Client: What surface of the target does this nanobody cover?

Consultant: It covers a patch of acidic loops and neighbouring helices, dotted with arginines and aromatic rings, on a YHS domain-containing protein. The structures, and whether each swap helps or harms binding, are computed rather than measured.

Client: The target sequence is: MAQEQKLCPLMIEDEVDPEEFVEYKGKKIYMCCGSCVKKFKKDPDYYVKLTSNLLPQIEKSLLNKKVKLIEQKFCMVYEDRVVSPKSYVHEHNGKKYYFWSSTAIRRFKAKPDFYIERAKKNSNVKKLALKK

The starting nanobody is: DVQLVESGGGLVQPGGSLRLSCAASGDIDIIKTMGWYRQAPGKQRELVATITRRGSTEYADSVKGRFTISRDNAKNTVYLQMNSLRPEDTAVYYCNARYTTSSGYSLDYWGQGTLVTVSS

The two are predicted to dock like this:
């Protein structure tokens, strides 16, 4: 059964735009916008491995085995935006947290306990989990 | 943050037209929906029109057929074309930008407003 990529792997609640894509190991990976294309290119192996459930055109053999996923999947503020180890980072109470943008860091710093509690409830995490 | 700057308000006679503009800047890739709200003296702020990134629109019943919302993604600008204006359209018009997720979490950004007066 042929499946098509429907959602942007970086903004996972947004549909792909057929005109926005990158080539990855001979496959086209679609994004919702040019900003996502630029972010993807900063850490392509990581994002592909993180979001492989959303990328039916990417077989397991194309995933970089050396990539290790960090625990945090999504920005602490923008719940539908994925992060990587190269994303914006801010330390709070001795813990590193990752963010989509510097604006997200500023919002987090104004209400850190609020965003920490909200992130625990983020249902988007299930969308990236593999089936057992 | 996201900054919104409205323009295009003014005084116009009944039956006339105005075009409002709202330019967005800052962290704009988070915005899912932009729109226009209005507030007349002594009344609550009410929705006028919204538009999604993909161009899907929604209008208040009171403005359907007279107002058109449109979007220029290259300029990060939203427009409200207001035709067949009536005195009851008199209000301060506010641009809105909204980030929201399927969980219902949302962030709203507002402009400073632009006054539209429809008077003979």
């Amino acid at each position: 059964m042929a499946q098509e990529q429907k959602l942007c792997p970086l903004m996972i609640e947004d549909e792909v735009d057929p005109e926005e894509f990158v080539e990855y190991k001979g496959k086209k990976i679609y994004m919702c916008c040019g900003s996502c294309v630029k972010k993807f290119k900063k850490d392509p192996d990581y994002y592909v491995k993180l979001t492989s459930n959303l990328l039916p055109q990417i077989e397991k053999s194309l995933l970089n085995k050396k990539v290790k996923l960090i625990e945090q999947k999504f920005c602490m503020v923008y719940e539908d935006r994925v992060v990587s180890p190269k994303s914006y980072v801010h330390e709070h109470n001795g813990k590193k947290y990752y963010f989509w943008s510097s604006t997200a860091i500023r919002r987090f710093k104004a209400k850190p306990d609020f965003y920490i509690e909200r992130a625990k409830k983020n249902s988007n995490v299930k969308k990236l989990a593999l089936k057992k | 943050d996201v900054q919104l700057v409205e323009s295009g308000g003014g005084l116009v006679q009944p039956g006339g037209s105005l075009r409002l503009s709202c330019a967005a800047s800052g962290d704009i890739d988070i915005i899912k929906t932009m729109g226009w709200y209005r507030q007349a003296p002594g009344k609550q702020r009410e929705l006028v029109a919204t538009i999604t990134r993909r161009g899907s629109t929604e209008y208040a019943d009171s403005v359907k057929g007279r107002f058109t919302i449109s979007r220029d993604n290259a300029k990060n600008t939203v427009y409200l074309q207001m035709n067949s204006l009536r005195p009851e359209d008199t209000a301060v018009y506010y641009c809105n930008a909204r980030y929201t997720t399927s969980s219902g979490y949302s962030l709203d950004y507002w402009g400073q407003g632009t006054l539209v007066t429809v008077s003979s």

Numbering runs sequentially along each chain, with no antibody scheme, and each trial is compared with the parent sequence, the best design so far. Does S103R leave binding unchanged?

Consultant: No, predicted binding goes down. Binder Ser103, in CDR3, hydrogen-bonds to target Glu79, and with arginine no reliable binding arrangement emerges. The long, positive side chain may fit poorly near target Arg118.

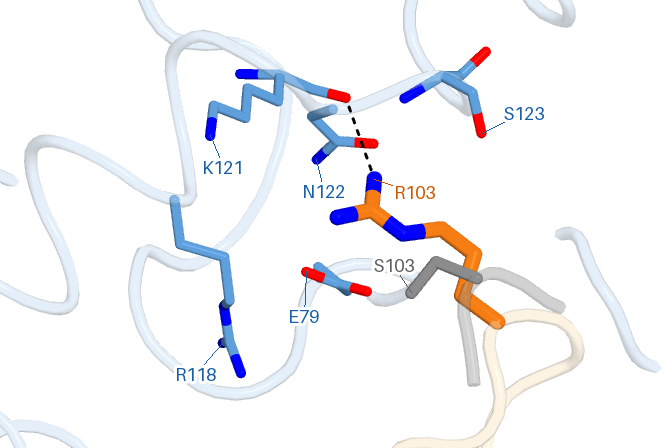
S103R is shown with the old side chain gray, the new one orange, and target residues including Glu79 and Arg118 blue. Here and below, any dashes link polar atoms that lie close in one sampled model; a bond that most other predictions lack is treated as absent in the text.

Client: How would you characterise T101V?

Consultant: Predicted binding improves, and this becomes the parent sequence. In CDR3, valine gives up threonine's hydrogen bond to target Glu79 but still rests against Glu79 and Asp80 and now reaches Glu13. Binder Ser103 gains a bond to target Arg118, while some contacts elsewhere drop away. Fit may matter more here than the hydroxyl.

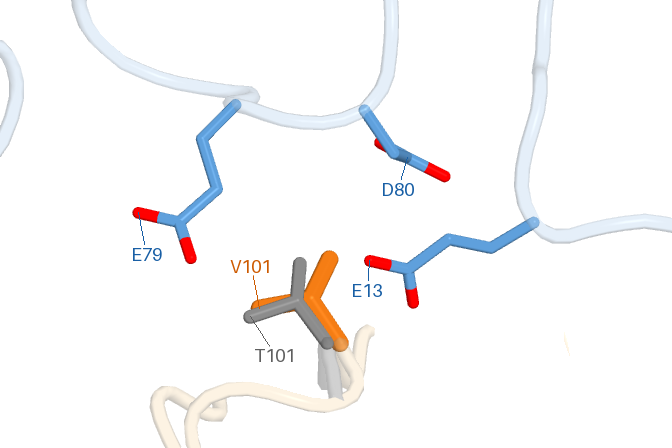
T101V is shown with target Glu13, Glu79 and Asp80.

Client: Is Y105E affinity-enhancing, reducing or neutral?

Consultant: Strongly affinity-reducing, by prediction. Binder Tyr105, in CDR3, lies against target Phe114 and Arg118 and hydrogen-bonds to Tyr115. Glutamate only grazes that arginine, and contacts with target Glu79 and Arg81 also suffer. A complementary charge apparently cannot replace the ring's broad surface.

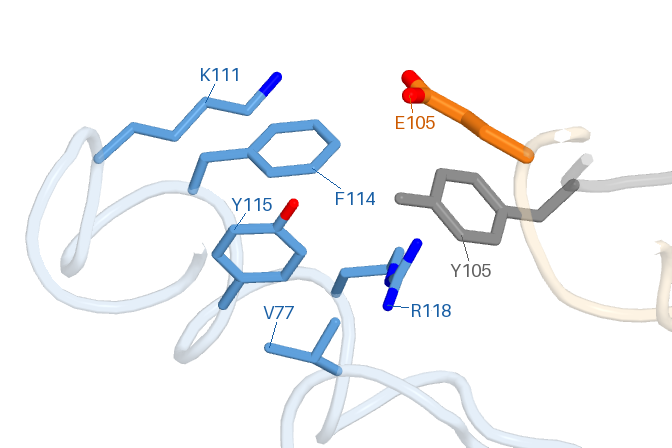
Y105E is shown with target Phe114, Tyr115 and Arg118.

Client: Do I30G, L107R and Y109F together make a weaker binder?

Consultant: Yes, a far weaker one is predicted, with no dependable complex. In the parent, CDR1's Ile30 nestles against target Tyr78 and Arg81, while CDR3's Leu107 and Tyr109 meet target Arg107. Lost packing and charge repulsion are plausible causes, but the trial does not separate them.

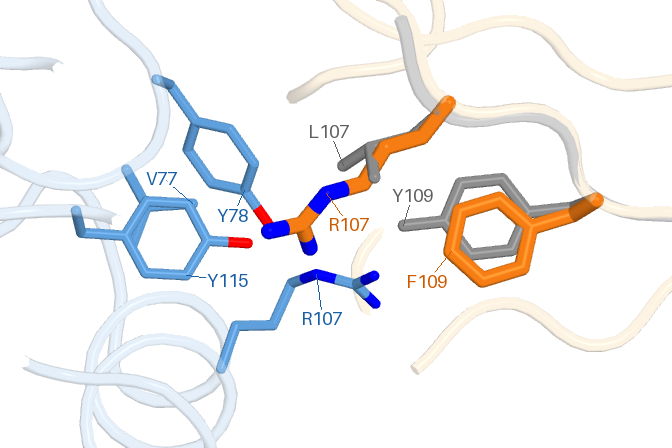
L107R and Y109F are overlaid on the parent's pose near target Tyr78 and Arg107.

Client: Should a variant with D29H, S102G and L107V keep, gain or lose binding?

Consultant: It is expected to lose a great deal, and its placement is uncertain. Binder Asp29, in CDR1, forms a salt bridge with target Arg81 and hydrogen bonds with Ser35 and Trp100. Histidine lacks its negative charge, glycine removes the CDR3 hydroxyl that bonds to target Glu13, and valine has less reach toward target Arg107. Any of these could contribute.

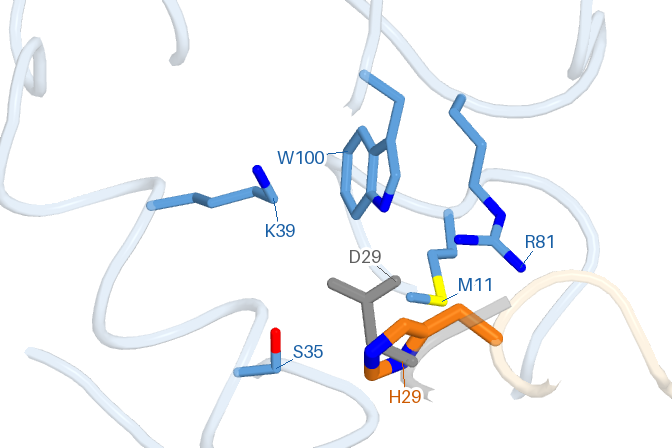
D29H is shown with target Ser35, Arg81 and Trp100.

Client: What is your verdict on D27E: help, hindrance or neither?

Consultant: A predicted help, so it joins the parent sequence. This CDR1 residue keeps its hydrogen bonds to target Tyr78 and Ser101 and its contact with Thr103, and now also leans on Tyr78. The extra methylene probably adds packing while preserving the acid's interactions.

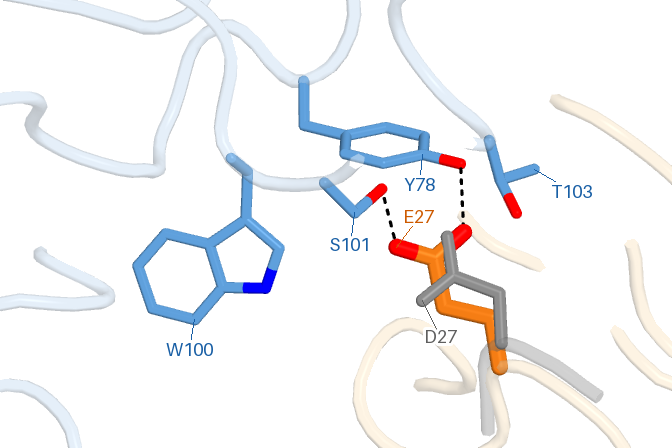
D27E is shown with target Tyr78, Ser101 and Thr103.

Client: Does Y99F leave binding unchanged?

Consultant: No, modelled binding falls. The CDR3 ring still meets target Tyr78, but loses its hydrogen bonds to target Asp80 and the Glu79 backbone, and two bonds elsewhere lapse. Since only a hydroxyl is removed, that group appears to matter.

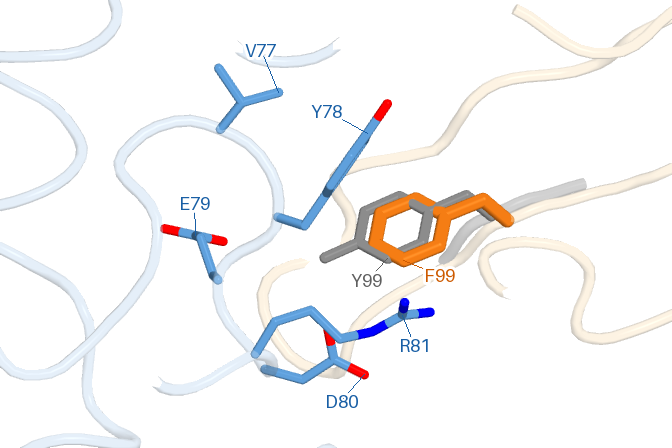
Y99F is shown with target Tyr78, Glu79 and Asp80.

Client: Characterise the outcome of E27D, V101G and Y105G together.

Consultant: Predicted binding is severely impaired, with no trustworthy pose. Binder position 27 returns to the shorter acid, while the glycines strip away side chains that cover the target's acidic loops and the helix around Phe114. They may also make CDR3 too flexible.

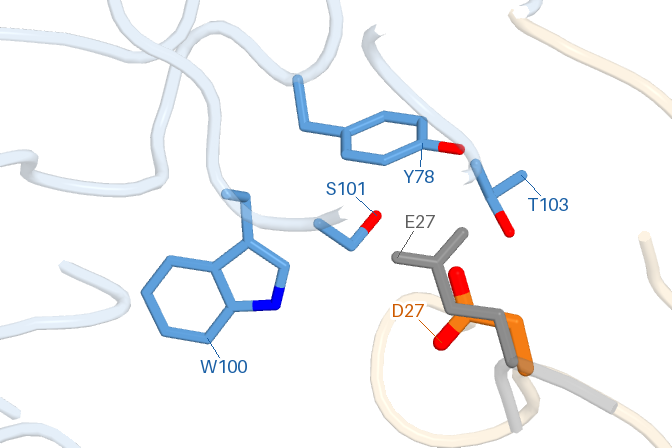
E27D is shown with target Tyr78, Ser101 and Thr103.

Client: How would you categorise R54Y with Y99H and L107H?

Consultant: As sharply reducing computed affinity. In the parent, CDR2's Arg54 bonds to the backbone of target Val16 and touches Asp17. The variant cannot be placed reliably, but it may lose those contacts, and histidines may poorly reproduce binder Tyr99's hydrogen bonds and Leu107's nonpolar contact.

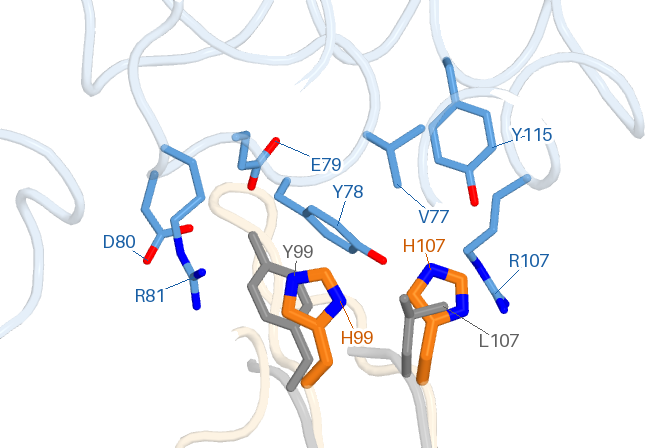
Y99H and L107H are overlaid on the parent's pose near target Tyr78, Asp80 and Arg107.

Client: Do R53K, Y99D and S102D weaken the binder?

Consultant: Yes, greatly, in the prediction, and no clear pose remains. The parent's Arg53, in CDR2, pairs with target Asp14, which lysine might also do. The aspartates, however, put negative charge where binder Tyr99 and Ser102 bond to target Asp80 and Glu13, so repulsion is a reasonable suspicion.

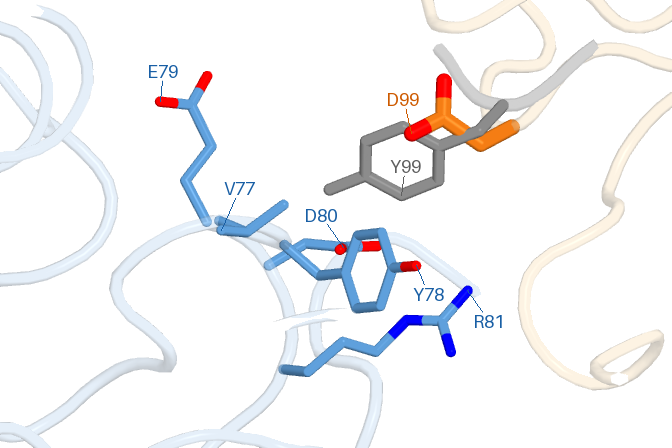
Y99D is overlaid on the parent's pose near target Tyr78, Glu79 and Asp80.

Client: Is L107I expected to keep, gain or lose binding?

Consultant: It is expected to keep about the same binding, so the parent sequence stays. Both isomers rest against target Arg107, apparently offering similar nonpolar surface.

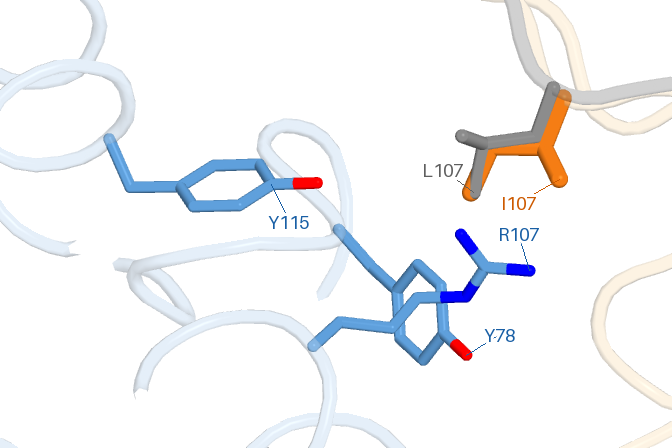
L107I is shown with target Tyr78, Arg107 and Tyr115.

Client: Are I28T, I30V and L107I together a help, a hindrance or neither?

Consultant: A help to predicted binding, and all three enter the parent sequence. Binder position 28, in CDR1, has no consistent target contact before or after. Binder Val30 keeps target Tyr78 but lets go of Arg81, and binder Ile107 stays against target Arg107. These contacts do not explain the gain. L107I alone is about neutral, which hints at the CDR1 swaps or the combination.

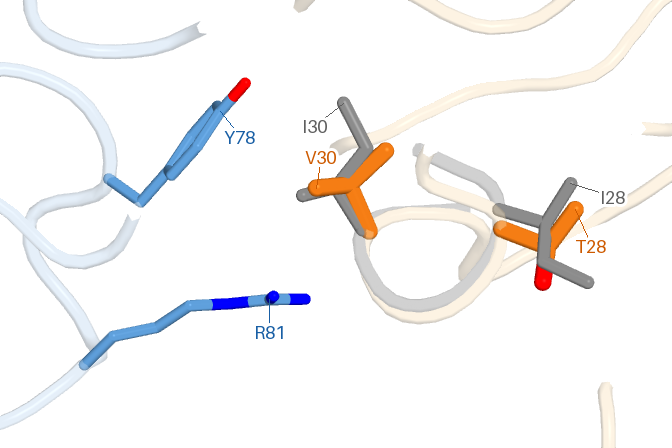
I30V and I28T are shown with target Tyr78 and Arg81.

Client: Is binding unchanged by D29S, R53D and Y105W?

Consultant: No, computed binding drops steeply, leaving no credible pose. Serine cannot keep the salt bridge to target Arg81, aspartate puts like charge opposite target Asp14, and tryptophan may crowd the helix around target Tyr115. Their separate effects are unknown.

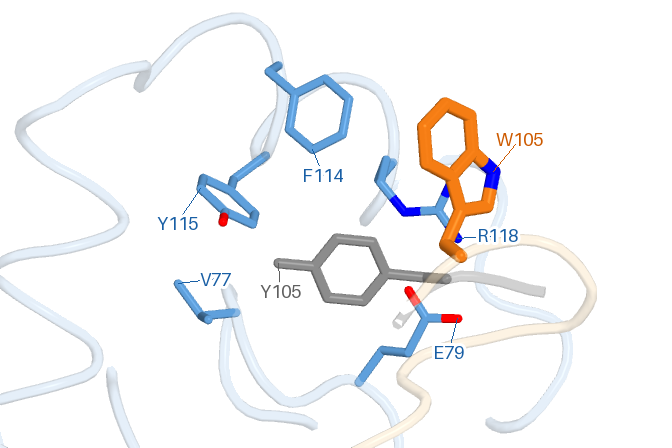
Y105W is overlaid on the parent's pose near target Phe114, Tyr115 and Arg118.

Client: What is the binding outcome of K32R, Y99F and I107T?

Consultant: Heavily impaired, by prediction, with the complex unresolved. Binder Lys32, in CDR1, forms salt bridges with target Asp14 and Asp80. Arginine keeps the charge but changes its shape, and threonine offers target Arg107 less nonpolar surface. Y99F is harmful alone in an earlier parent, and the others may add to that.

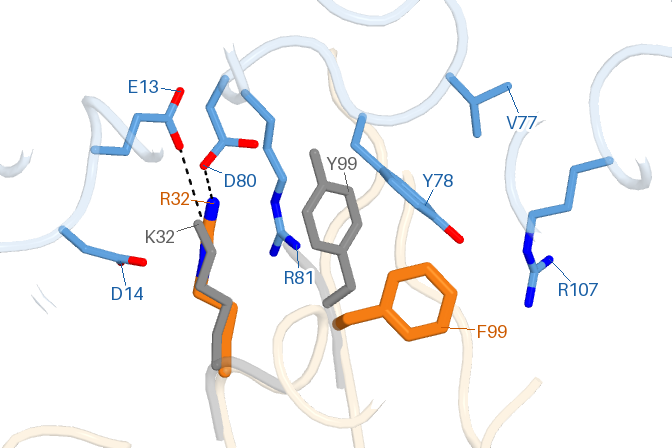
K32R and Y99F are shown with target Asp14, Tyr78 and Asp80.

Client: Does Y109I enhance, reduce or preserve affinity?

Consultant: It greatly reduces predicted affinity, and the binder finds no convincing placement. Binder Tyr109 only brushes target Tyr78 and Arg107 in this parent, so direct contacts do not account for so large a loss.

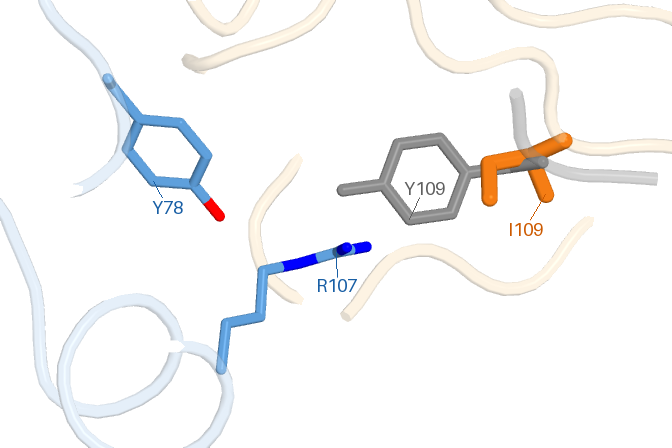
Y109I is shown with target Tyr78 and Arg107.

Client: Does Y109A make a weaker binder?

Consultant: Yes, much weaker in the model, again without a settled pose. Neither a small side chain nor a branched one replaces this lightly contacting tyrosine. Perhaps its ring supports the shape of CDR3.

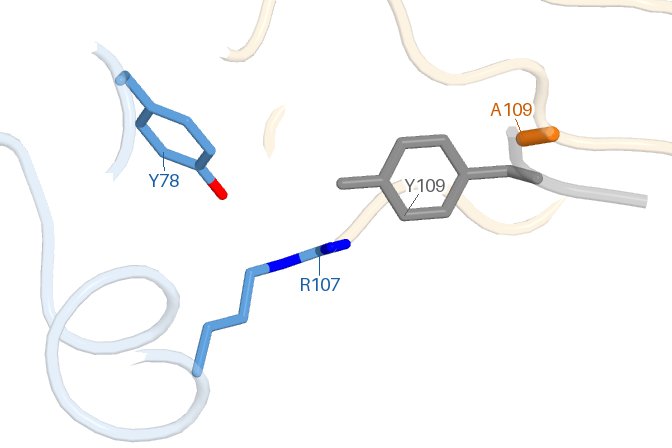
Y109A is shown with target Tyr78 and Arg107.

Client: Should D29Y keep, gain or lose binding?

Consultant: It is expected to lose substantially. Tyrosine lies against target Trp100 but forfeits aspartate's salt bridge to Arg81 and its hydrogen bonds to Ser35, Arg81 and Trp100. Binder Glu27 also loses target Tyr78. New hydrogen bonds elsewhere do not appear to compensate, suggesting that this site suits a compact acid.

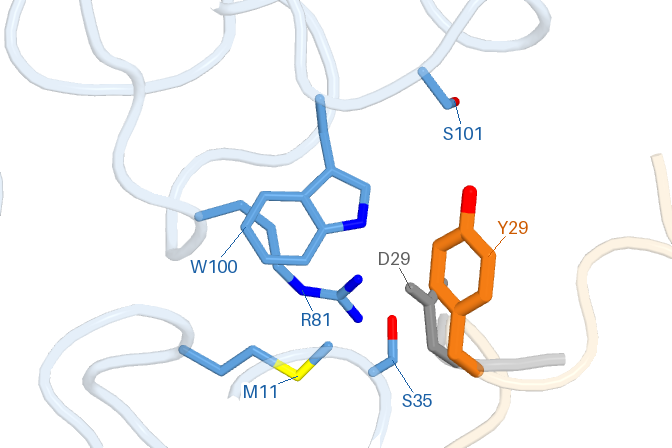
D29Y is shown with target Met11, Ser35, Arg81 and Trp100.

Client: What is your verdict on D29L, K32Y and Y105D?

Consultant: A major hindrance to predicted binding, with no reliable arrangement. The swaps remove the charges that pair with target Arg81, Asp14 and Asp80, along with the ring against target Phe114, Tyr115 and Arg118. No single swap can be assigned the loss.

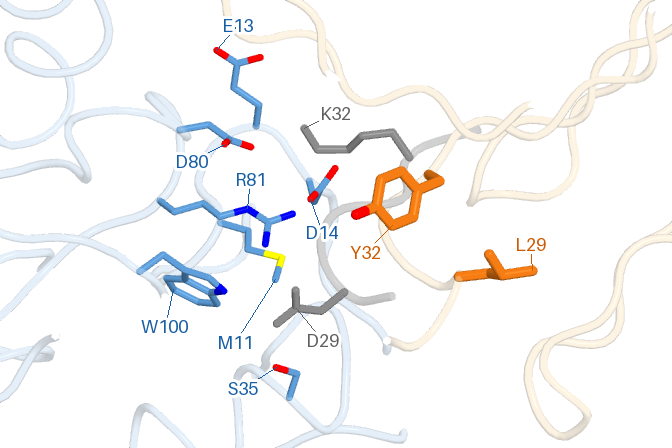
D29L and K32Y are overlaid on the parent's pose near target Asp14, Asp80 and Arg81.

Client: Which design is best overall?

Consultant: The one carrying D27E, I28T, I30V, T101V and L107I. It is predicted to bind far better than the start, with a confidently modelled interface. Its sequence is: DVQLVESGGGLVQPGGSLRLSCAASGETDVIKTMGWYRQAPGKQRELVATITRRGSTEYADSVKGRFTISRDNAKNTVYLQMNSLRPEDTAVYYCNARYTVSSGYSIDYWGQGTLVTVSS

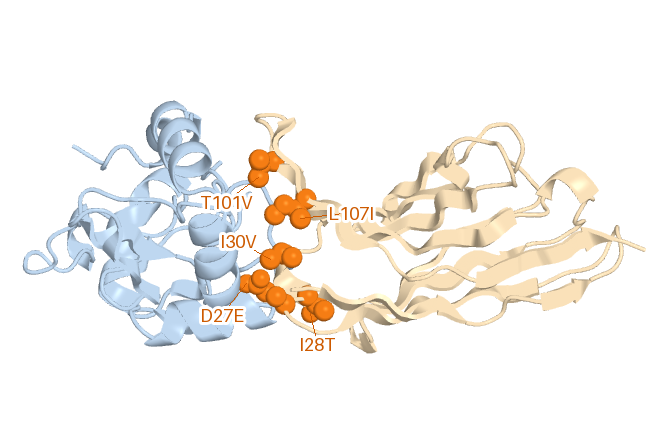
The whole final complex is shown with the target pale blue, the binder pale orange and the side chains that differ from the start as orange spheres.

Client: What does this target want from a binder?

Consultant: In CDR1, the predictions favor Glu27 reaching target Tyr78 and Ser101, a compact Asp29 among target Ser35, Arg81 and Trp100, and a branched nonpolar residue at binder position 30. The best design also keeps positive Lys32 and CDR2's Arg53 facing the target's acids, though neither is tested alone.

In CDR3, they favor Tyr99 with its hydroxyl, valine at 101, small hydrogen-bonding serines at 102 and 103, Tyr105 against the target's helix, leucine or isoleucine at 107, and Tyr109 despite its sparse contacts. They argue against trading these tyrosines for acids or small residues, putting arginine at binder position 103, or removing the binder's salt-bridging charges.